The target is the tail tape measure chaperone protein from Caudoviricetes.

Target sequence: MKKQTKSFSIDLIIDGKKRKFTKKGVKVKTMRSILKYYRDMEEMTEAMARGEKVDDLAVLDSMIVLLVEIFEMPEVTFEAIENSIELEDISTILENILGTIMGVDESKEA

Starting nanobody (VHH), numbered sequentially along the chain: QWQLVESGGGLVQAGGSLRLSCTASGFDWGFLTMGWYRQTAGNEREWVAFITADGTTNYADSVKGRFTISRDNAKNTVYLQMNSLKPEDTAVYYCAAKYKWSLRLSWGQGTPVTVSS

Backbone model:
Amino acid sequence: MKKQTKSFSIDLIIDGKKRKFTKKGVKVKTMRSILKYYRDMEEMTEAMARGEKVDDLAVLDSMIVLLVEIFEMPEVTFEAIENSIELEDISTILENILGTIMGVDESKEA
Amino acid sequence: QWQLVESGGGLVQAGGSLRLSCTASGFDWGFLTMGWYRQTAGNEREWVAFITADGTTNYADSVKGRFTISRDNAKNTVYLQMNSLKPEDTAVYYCAAKYKWSLRLSWGQGTPVTVSS
Repeated sequence: MKKQTKSFSIDLIIDGKKRKFTKKGVKVKTMRSILKYYRDMEEMTEAMARGEKVDDLAVLDSMIVLLVEIFEMPEVTFEAIENSIELEDISTILENILGTIMGVDESKEA
Repeated sequence: QWQLVESGGGLVQAGGSLRLSCTASGFDWGFLTMGWYRQTAGNEREWVAFITADGTTNYADSVKGRFTISRDNAKNTVYLQMNSLKPEDTAVYYCAAKYKWSLRLSWGQGTPVTVSS
């Protein structure tokens, strides 16, 4: 089993400079938000499997909001994430952070 | 590198049964949702069933009551038991996997199933 307290990081552009923000662990309230996010993603997977359309904006916003809550730092804001992270990368960044929080072995992810 | 390997496809008469298997490697199995899709020529892949990491199952209406999805966590393997097969079940069946936090599916190579009248 992987250690449950591994650190995780996000790189943001703040005042034109790349800064790394590192955190270890999350509070119980944040874990509740992560579990709700998982439930929402499984429900969307079922909806997509049945041929229903997914609200891409809602998915994007939920990822950004969750990242803001996970880091809980004044510099890690909705706007900073939007301005720093390419659209094609945000899912992978969040998934890697969630994997670290939950103890997933990152070497095995696609 | 991950791998999904399907087996169990073949030719069967209508009313018959087949069991498909898919073994996953290179994934963190405890977080995987596993599923089956099927595809006929000229059409998009159609969802058949999935089973979450905690064992919750869901089925397409067209197979409900005839097909059963299950998982063997010790062998990192998902099964699709297909009973009361109909000619319209003829397709290439694909194993699919995703982590519960992702919408992105990983796919196996497919195993053909033919149900003759």

All structures and binding effects described here are computed predictions, not measurements.

## Mutant 1: F31L

F31L, in CDR1, ranks worse than the starting design. F31 rests against target M102 and V104, a hydrophobic patch where a helix gives way to a loop. The mutant cannot be placed reliably on the target, so its contacts are unknown. Leucine is also hydrophobic, which suggests that the patch needs the reach or flat face of the ring.

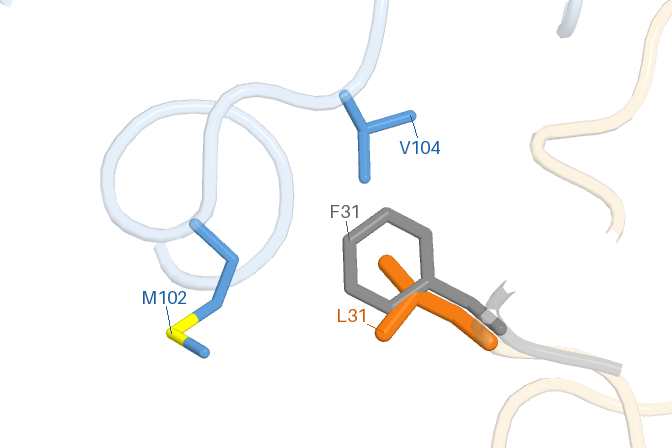
F31L is shown with target M102 and V104, with the old side chain in gray, the new one in orange and target residues in blue. Here and below, any dashes link polar atoms that lie close in one sampled model; the discussion ignores those that don't recur across predictions.

## Mutant 2: T33H/T52R

Predicted affinity decreases with T33H/T52R. In CDR1, T33 hydrogen-bonds to target E42, while T52 in CDR2 has no consistent partner. The mutant's binding mode is uncertain. A bulkier histidine may be unable to reproduce the threonine's hydrogen bond, but the arginine could also be responsible.

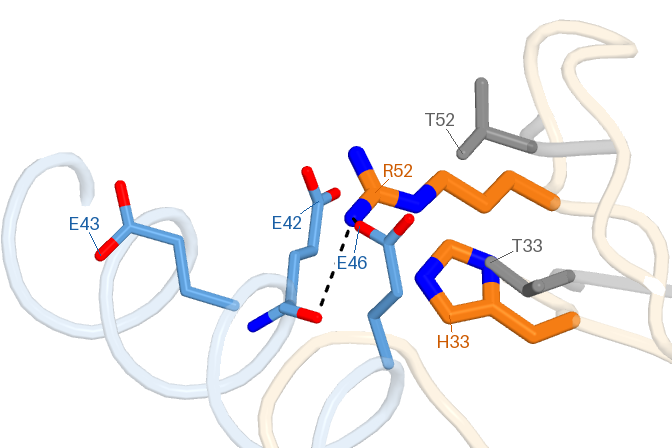
T33H and T52R are shown with target E42, E43 and E46.

## Mutant 3: Y99F/L103K

The CDR3 pair Y99F/L103K is computed to be unfavorable. Y99 lies against target E109, and L103 sits among M41, M44, T45 and M48 on a target helix. No dependable complex emerges for the mutant. Placing a charge among methionines seems costlier than removing a tyrosine hydroxyl, although the two effects are not separated.

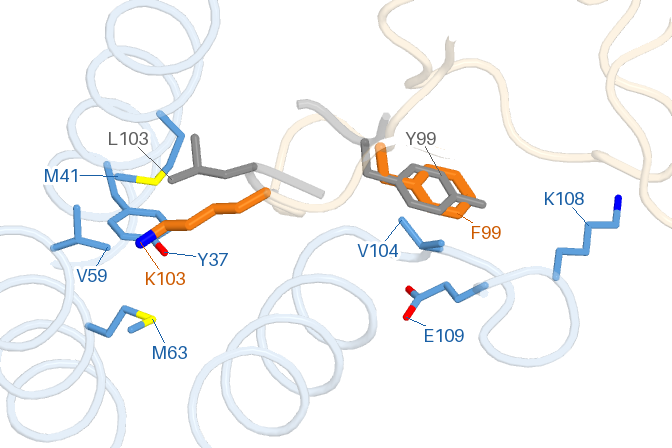
Y99F/L103K is laid onto the starting pose, with target residues including M41, V59, V104 and E109.

## Mutant 4: L103T

L103T alone also ranks worse than the start. The model does not settle on a placement, so it is unclear whether threonine keeps any of the leucine's contacts with target M41, M44, T45 and M48. Being shorter and partly polar, it probably covers this largely nonpolar surface less well.

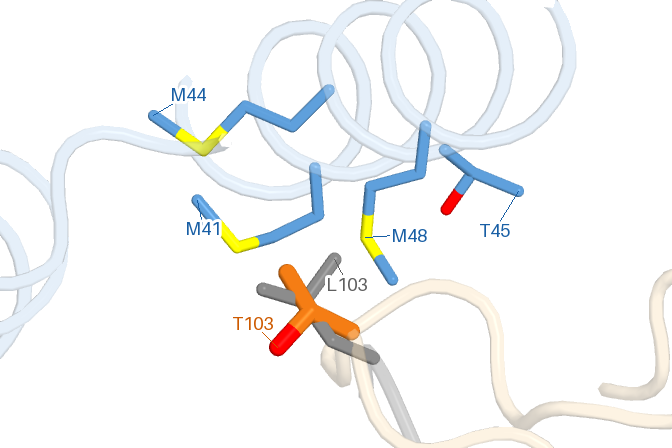
L103T is shown with target M41, M44, T45 and M48.

## Mutant 5: S102R/L103V

With S102R/L103V in CDR3, predicted affinity decreases. S102 hydrogen-bonds to target E95, and although arginine could in principle pair with that glutamate, there is no trustworthy structure to support this. Valine keeps position 103 nonpolar but shortens its reach toward the target methionines. Either change in size could explain the loss.

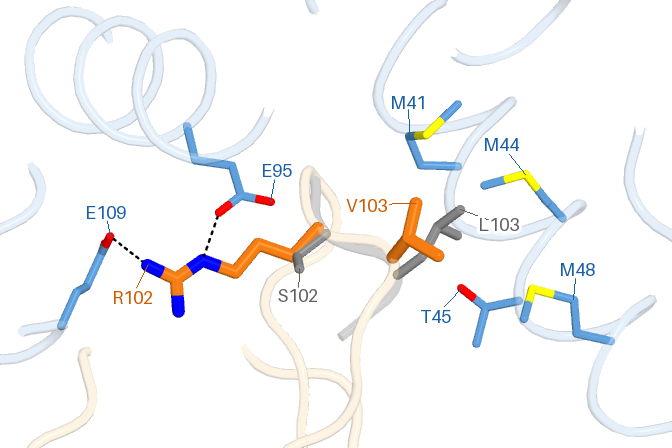
S102R and L103V are shown with target residues including M41, M44, M48 and E95.

## Mutant 6: K98S/L103W

K98S/L103W, again in CDR3, ranks worse. K98 forms a salt bridge with target E42 and both hydrogen-bonds to and leans on target T45. Serine has neither the charge nor the length to do the same, and tryptophan may be too large for the site L103 occupies. Both explanations are inferences, since the mutant's position on the target is unresolved.

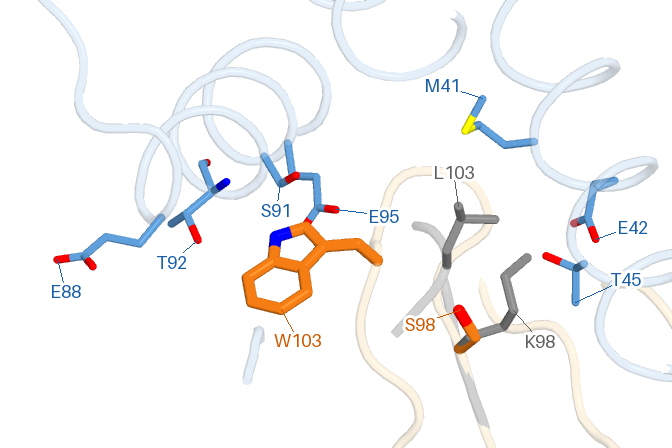
K98S/L103W is overlaid on the starting pose, with target residues including M41, E42, T45 and E95.

## Mutant 7: W101K

The CDR3 substitution W101K is computed to be unfavorable. W101 spans target Y38, E95 and V104, linking residues far apart in the sequence. The lysine mutant has no well-defined binding mode. A thin, flexible chain presumably cannot replace the broad indole surface, even with an acidic residue nearby to attract it.

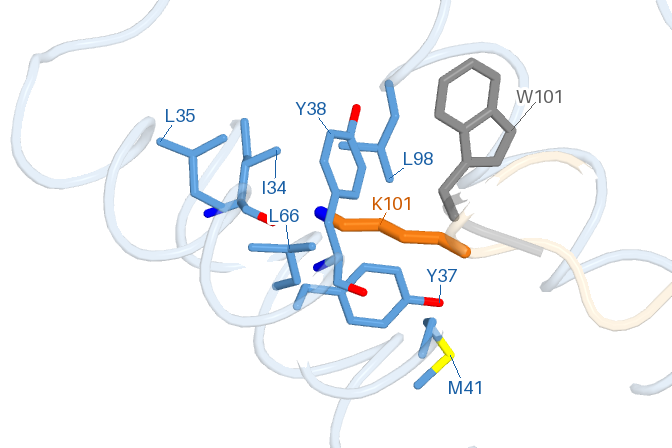
W101K is laid onto the starting pose, with target residues including Y37, Y38, M41 and L98.

## Mutant 8: G26W

Predicted affinity decreases when CDR1 takes G26W. G26 only grazes target K108, and no new contacts can be assigned to the tryptophan with confidence. The large ring may lack room here, or the loop may depend on a backbone shape that glycine adopts more easily.

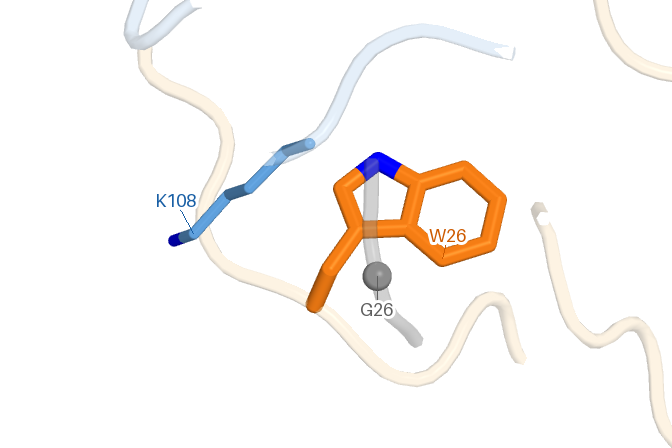
G26W is overlaid on the starting pose, with target K108.

## Mutant 9: F27L/S102Y

F27L/S102Y ranks worse, leaving the starting design as the current lead. F27 in CDR1 makes only marginal contact with target K108, whereas S102 in CDR3 supplies a hydrogen bond to target E95. The mutant complex is too uncertain to interpret. Tyrosine may carry its hydroxyl too far out to replace serine, and losing the F27 ring could alter the shape of CDR1.

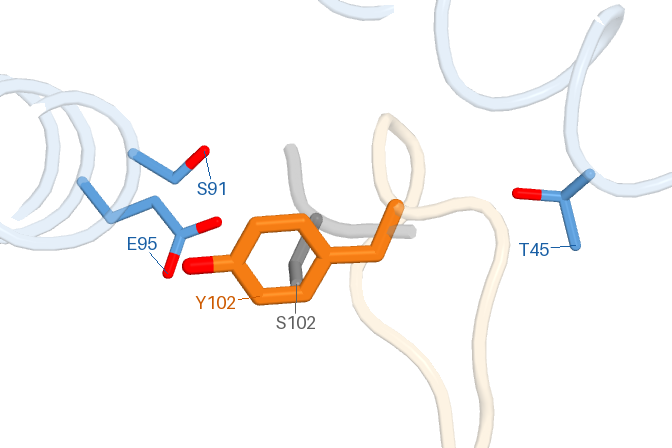
S102Y is laid onto the starting pose, with target T45, S91 and E95.

## Mutant 10: N58S

N58S, in CDR2, ranks better and becomes the current lead. Asparagine and serine both just brush target E46, so the contacts do not explain the gain. The smaller polar side chain is carried forward.

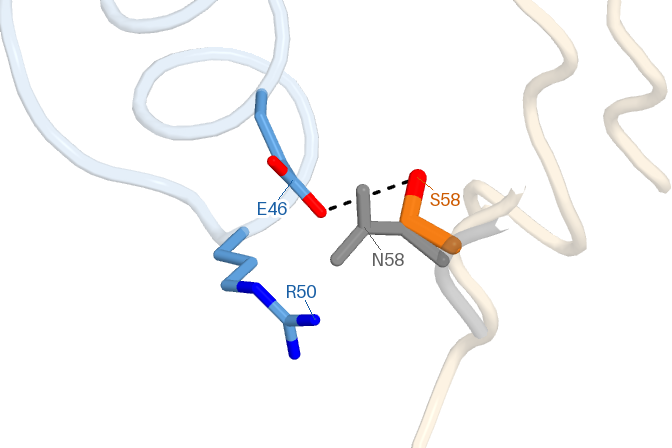
N58S is shown with target E46 and R50.

## Mutant 11: F50Y/K100G

Adding F50Y/K100G increases predicted affinity by a large margin, and both substitutions join N58S in the current lead. In CDR2, Y50 lies against target T45 and A49, as the phenylalanine does. In CDR3, K100 presses against target Y38 and E42, whereas G100 only skims Y38, M41 and E42.

Contacts also change elsewhere relative to the N58S design. Binder W101 now reaches target M102, while binder D28 gains contact with target K108 and a hydrogen bond to the backbone of target D105, a bond also seen in the start.

Removing a lysine beside a glutamate might look costly, but glycine may relieve crowding or let CDR3 bend so that W101 seats more fully. The new hydroxyl at position 50 could contribute as well, and neither substitution is tested alone.

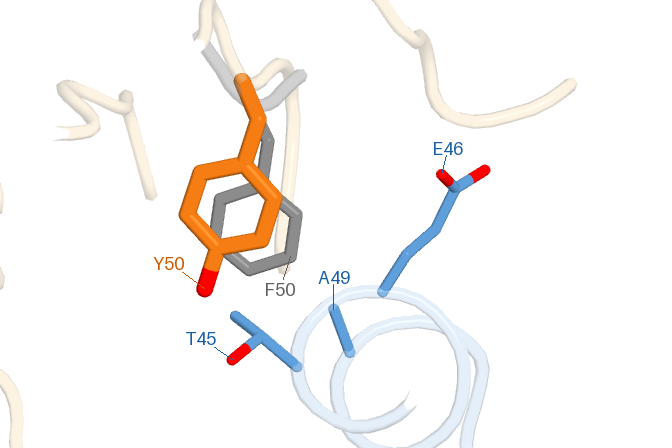
F50Y is shown with target T45, E46 and A49.

## Mutant 12: Y99R/R104L

Y99R/R104L, in CDR3, ranks far worse than the current lead. In that lead, Y99 hydrogen-bonds to the backbone of target K108, and binder R104 has no persistent partner. The mutant cannot be positioned with any certainty. Arginine may fit the target loop less well than an aromatic ring does, and R104 may help through its charge or by shaping CDR3, even without a fixed contact.

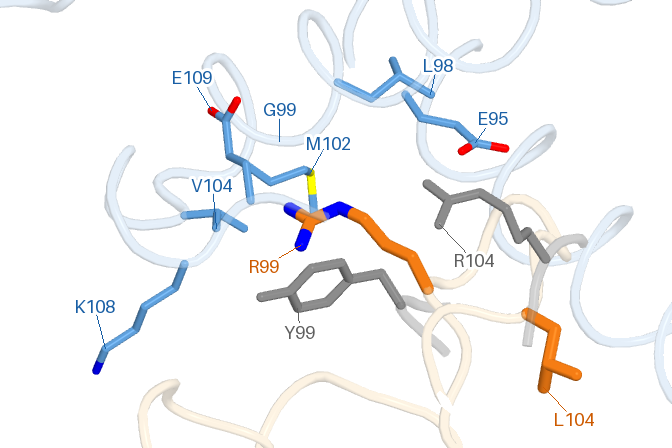
Y99R/R104L is overlaid on the current lead's pose, with target residues including E95, V104, K108 and E109.

## Mutant 13: W101Y/L103T

W101Y/L103T is computed to be strongly unfavorable. In the current lead, W101 contacts target Y38, E95, L98, G99, M102 and V104 and hydrogen-bonds to the E95 backbone. L103 meets target M41, M44 and M48.

No reliable arrangement is found for the mutant, but shrinking both CDR3 side chains plausibly strips away much of the hydrophobic contact. Because L103T is already unfavorable in the starting design, this result does not establish whether tyrosine alone would be tolerated at 101.

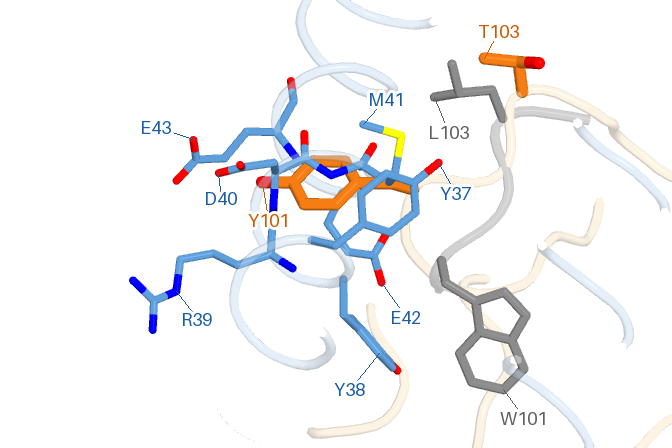
W101Y/L103T is laid onto the current lead's pose, with target residues Y37 through E43.

## Mutant 14: W29F/G30D

Predicted affinity increases with W29F/G30D in CDR1, and both substitutions enter the current lead. Neither aromatic residue at 29 engages the target consistently. G30 also lacks a stable contact, while D30 makes a glancing one with target K108. Elsewhere, binder Y99 picks up target V104 as binder D28 loses it, and L103 exchanges target M48 for V59.

An added negative charge near K108 may be helpful, or the pair may adjust how CDR1 sits. The direct contact is too light to settle the cause or to credit either substitution.

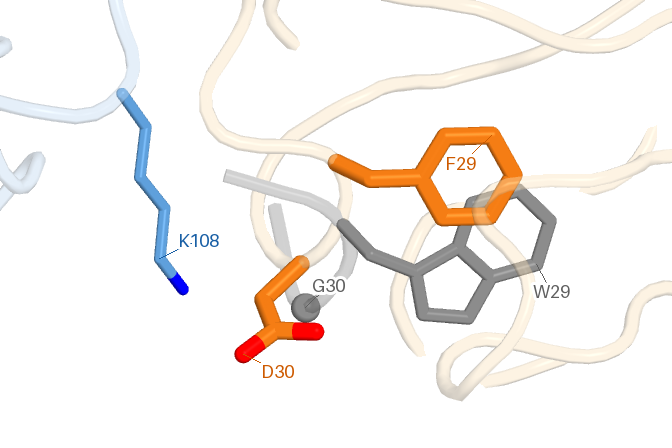
W29F and G30D are shown with target K108.

## Mutant 15: F31L/K98R

F31L/K98R ranks far worse than the current lead. F31 in CDR1 covers target M102, G103 and V104, while K98 in CDR3 holds its salt bridge to target E42 and its hydrogen bond to T45. The mutant's contacts cannot be read with confidence. Arginine preserves the charge, but its larger head may not suit that geometry. F31L is unfavorable alone in the starting design, so the share due to K98R is unknown.

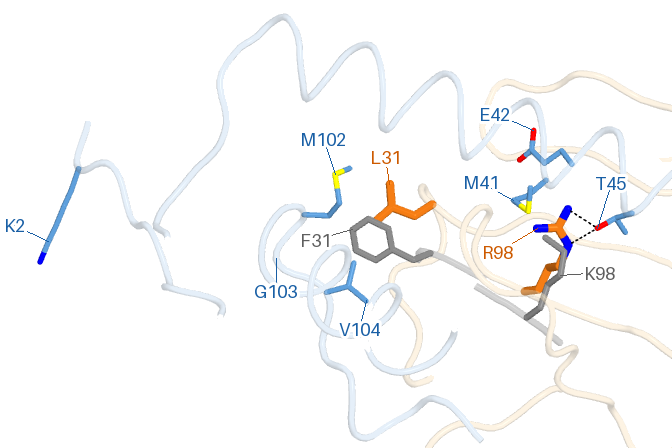
F31L and K98R are shown with target residues including E42, T45, M102 and V104.

## Mutant 16: A53M/K98S

Predicted affinity decreases sharply with A53M/K98S, and the current lead is unchanged. A53 in CDR2 is only just in contact with target Y38, and the model offers no clear placement for the mutant. Losing the K98 interactions with target E42 and T45 is a likely cause, consistent with mutant 6. Methionine could also crowd Y38, and K98S is never tested alone.

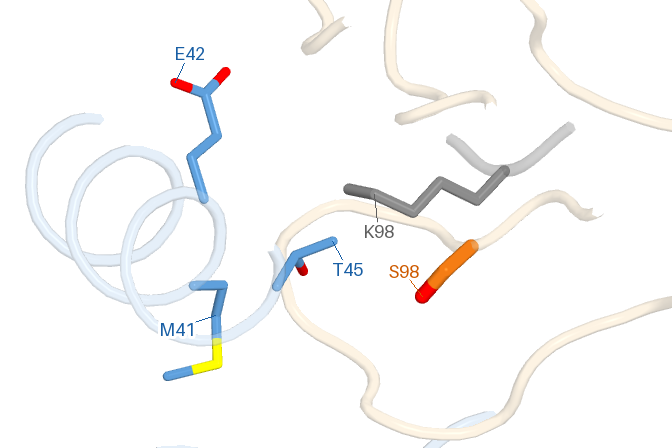
K98S is shown with target M41, E42 and T45.

## The best design

The best design overall is mutant 14, which carries W29F/G30D/F50Y/N58S/K100G. It ranks far better than the start, and its interface is predicted with confidence.

Final sequence: QWQLVESGGGLVQAGGSLRLSCTASGFDFDFLTMGWYRQTAGNEREWVAYITADGTTSYADSVKGRFTISRDNAKNTVYLQMNSLKPEDTAVYYCAAKYGWSLRLSWGQGTPVTVSS

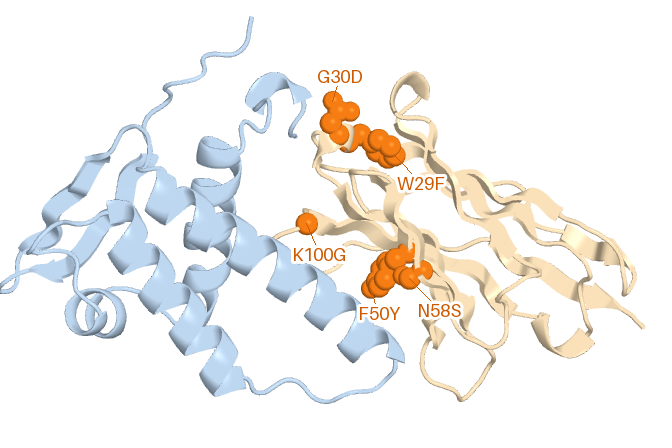
The whole final complex is shown with the target in pale blue, the binder in pale orange and the side chains that differ from the start as orange spheres.

## What this target wants from a binder

The predictions favor a hydrophobic center built from three binder residues. Tryptophan at 101 spans target Y38 and the surface from E95 to V104. Leucine at 103 meets target M41, M44 and V59, and phenylalanine at 31 covers target M102 through V104. A single substitution at each of these positions lowers predicted affinity. Every mutant that makes 103 shorter, bulkier or charged ranks worse.

Around that center, the predictions favor polar partners for the target's glutamates. K98 and T33 engage target E42, with K98 also bonding to T45. S102 and R104 engage target E95, with R104 also bonding to T92 in the final model. Lysine at 98, arginine at 104 and small hydroxyl side chains at 33 and 102 are worth keeping, although each is changed only in double mutants.

The target's C-terminal loop is held by CDR1 and Y99. Binder G26 and F27 form backbone hydrogen bonds with target A110 and K108, respectively. D28 forms a salt bridge with K108 and bonds to the backbone of target D105, while Y99 contacts target V104 and bonds to E109. The favored pattern is glycine at 26, acidic residues near K108 and tyrosine at 99. Elsewhere, the aromatic rings of framework W47 and CDR2 Y50 cover the target helix around A49.

The predicted gains come from mutants that leave the hydrophobic center and K98 intact: serine at 58, glycine at 100 together with tyrosine at 50, and phenylalanine at 29 together with aspartate at 30. The predictions argue against bulk at 26, smaller or charged residues in the hydrophobic center, and assuming that a conservative-looking swap such as F31L is harmless.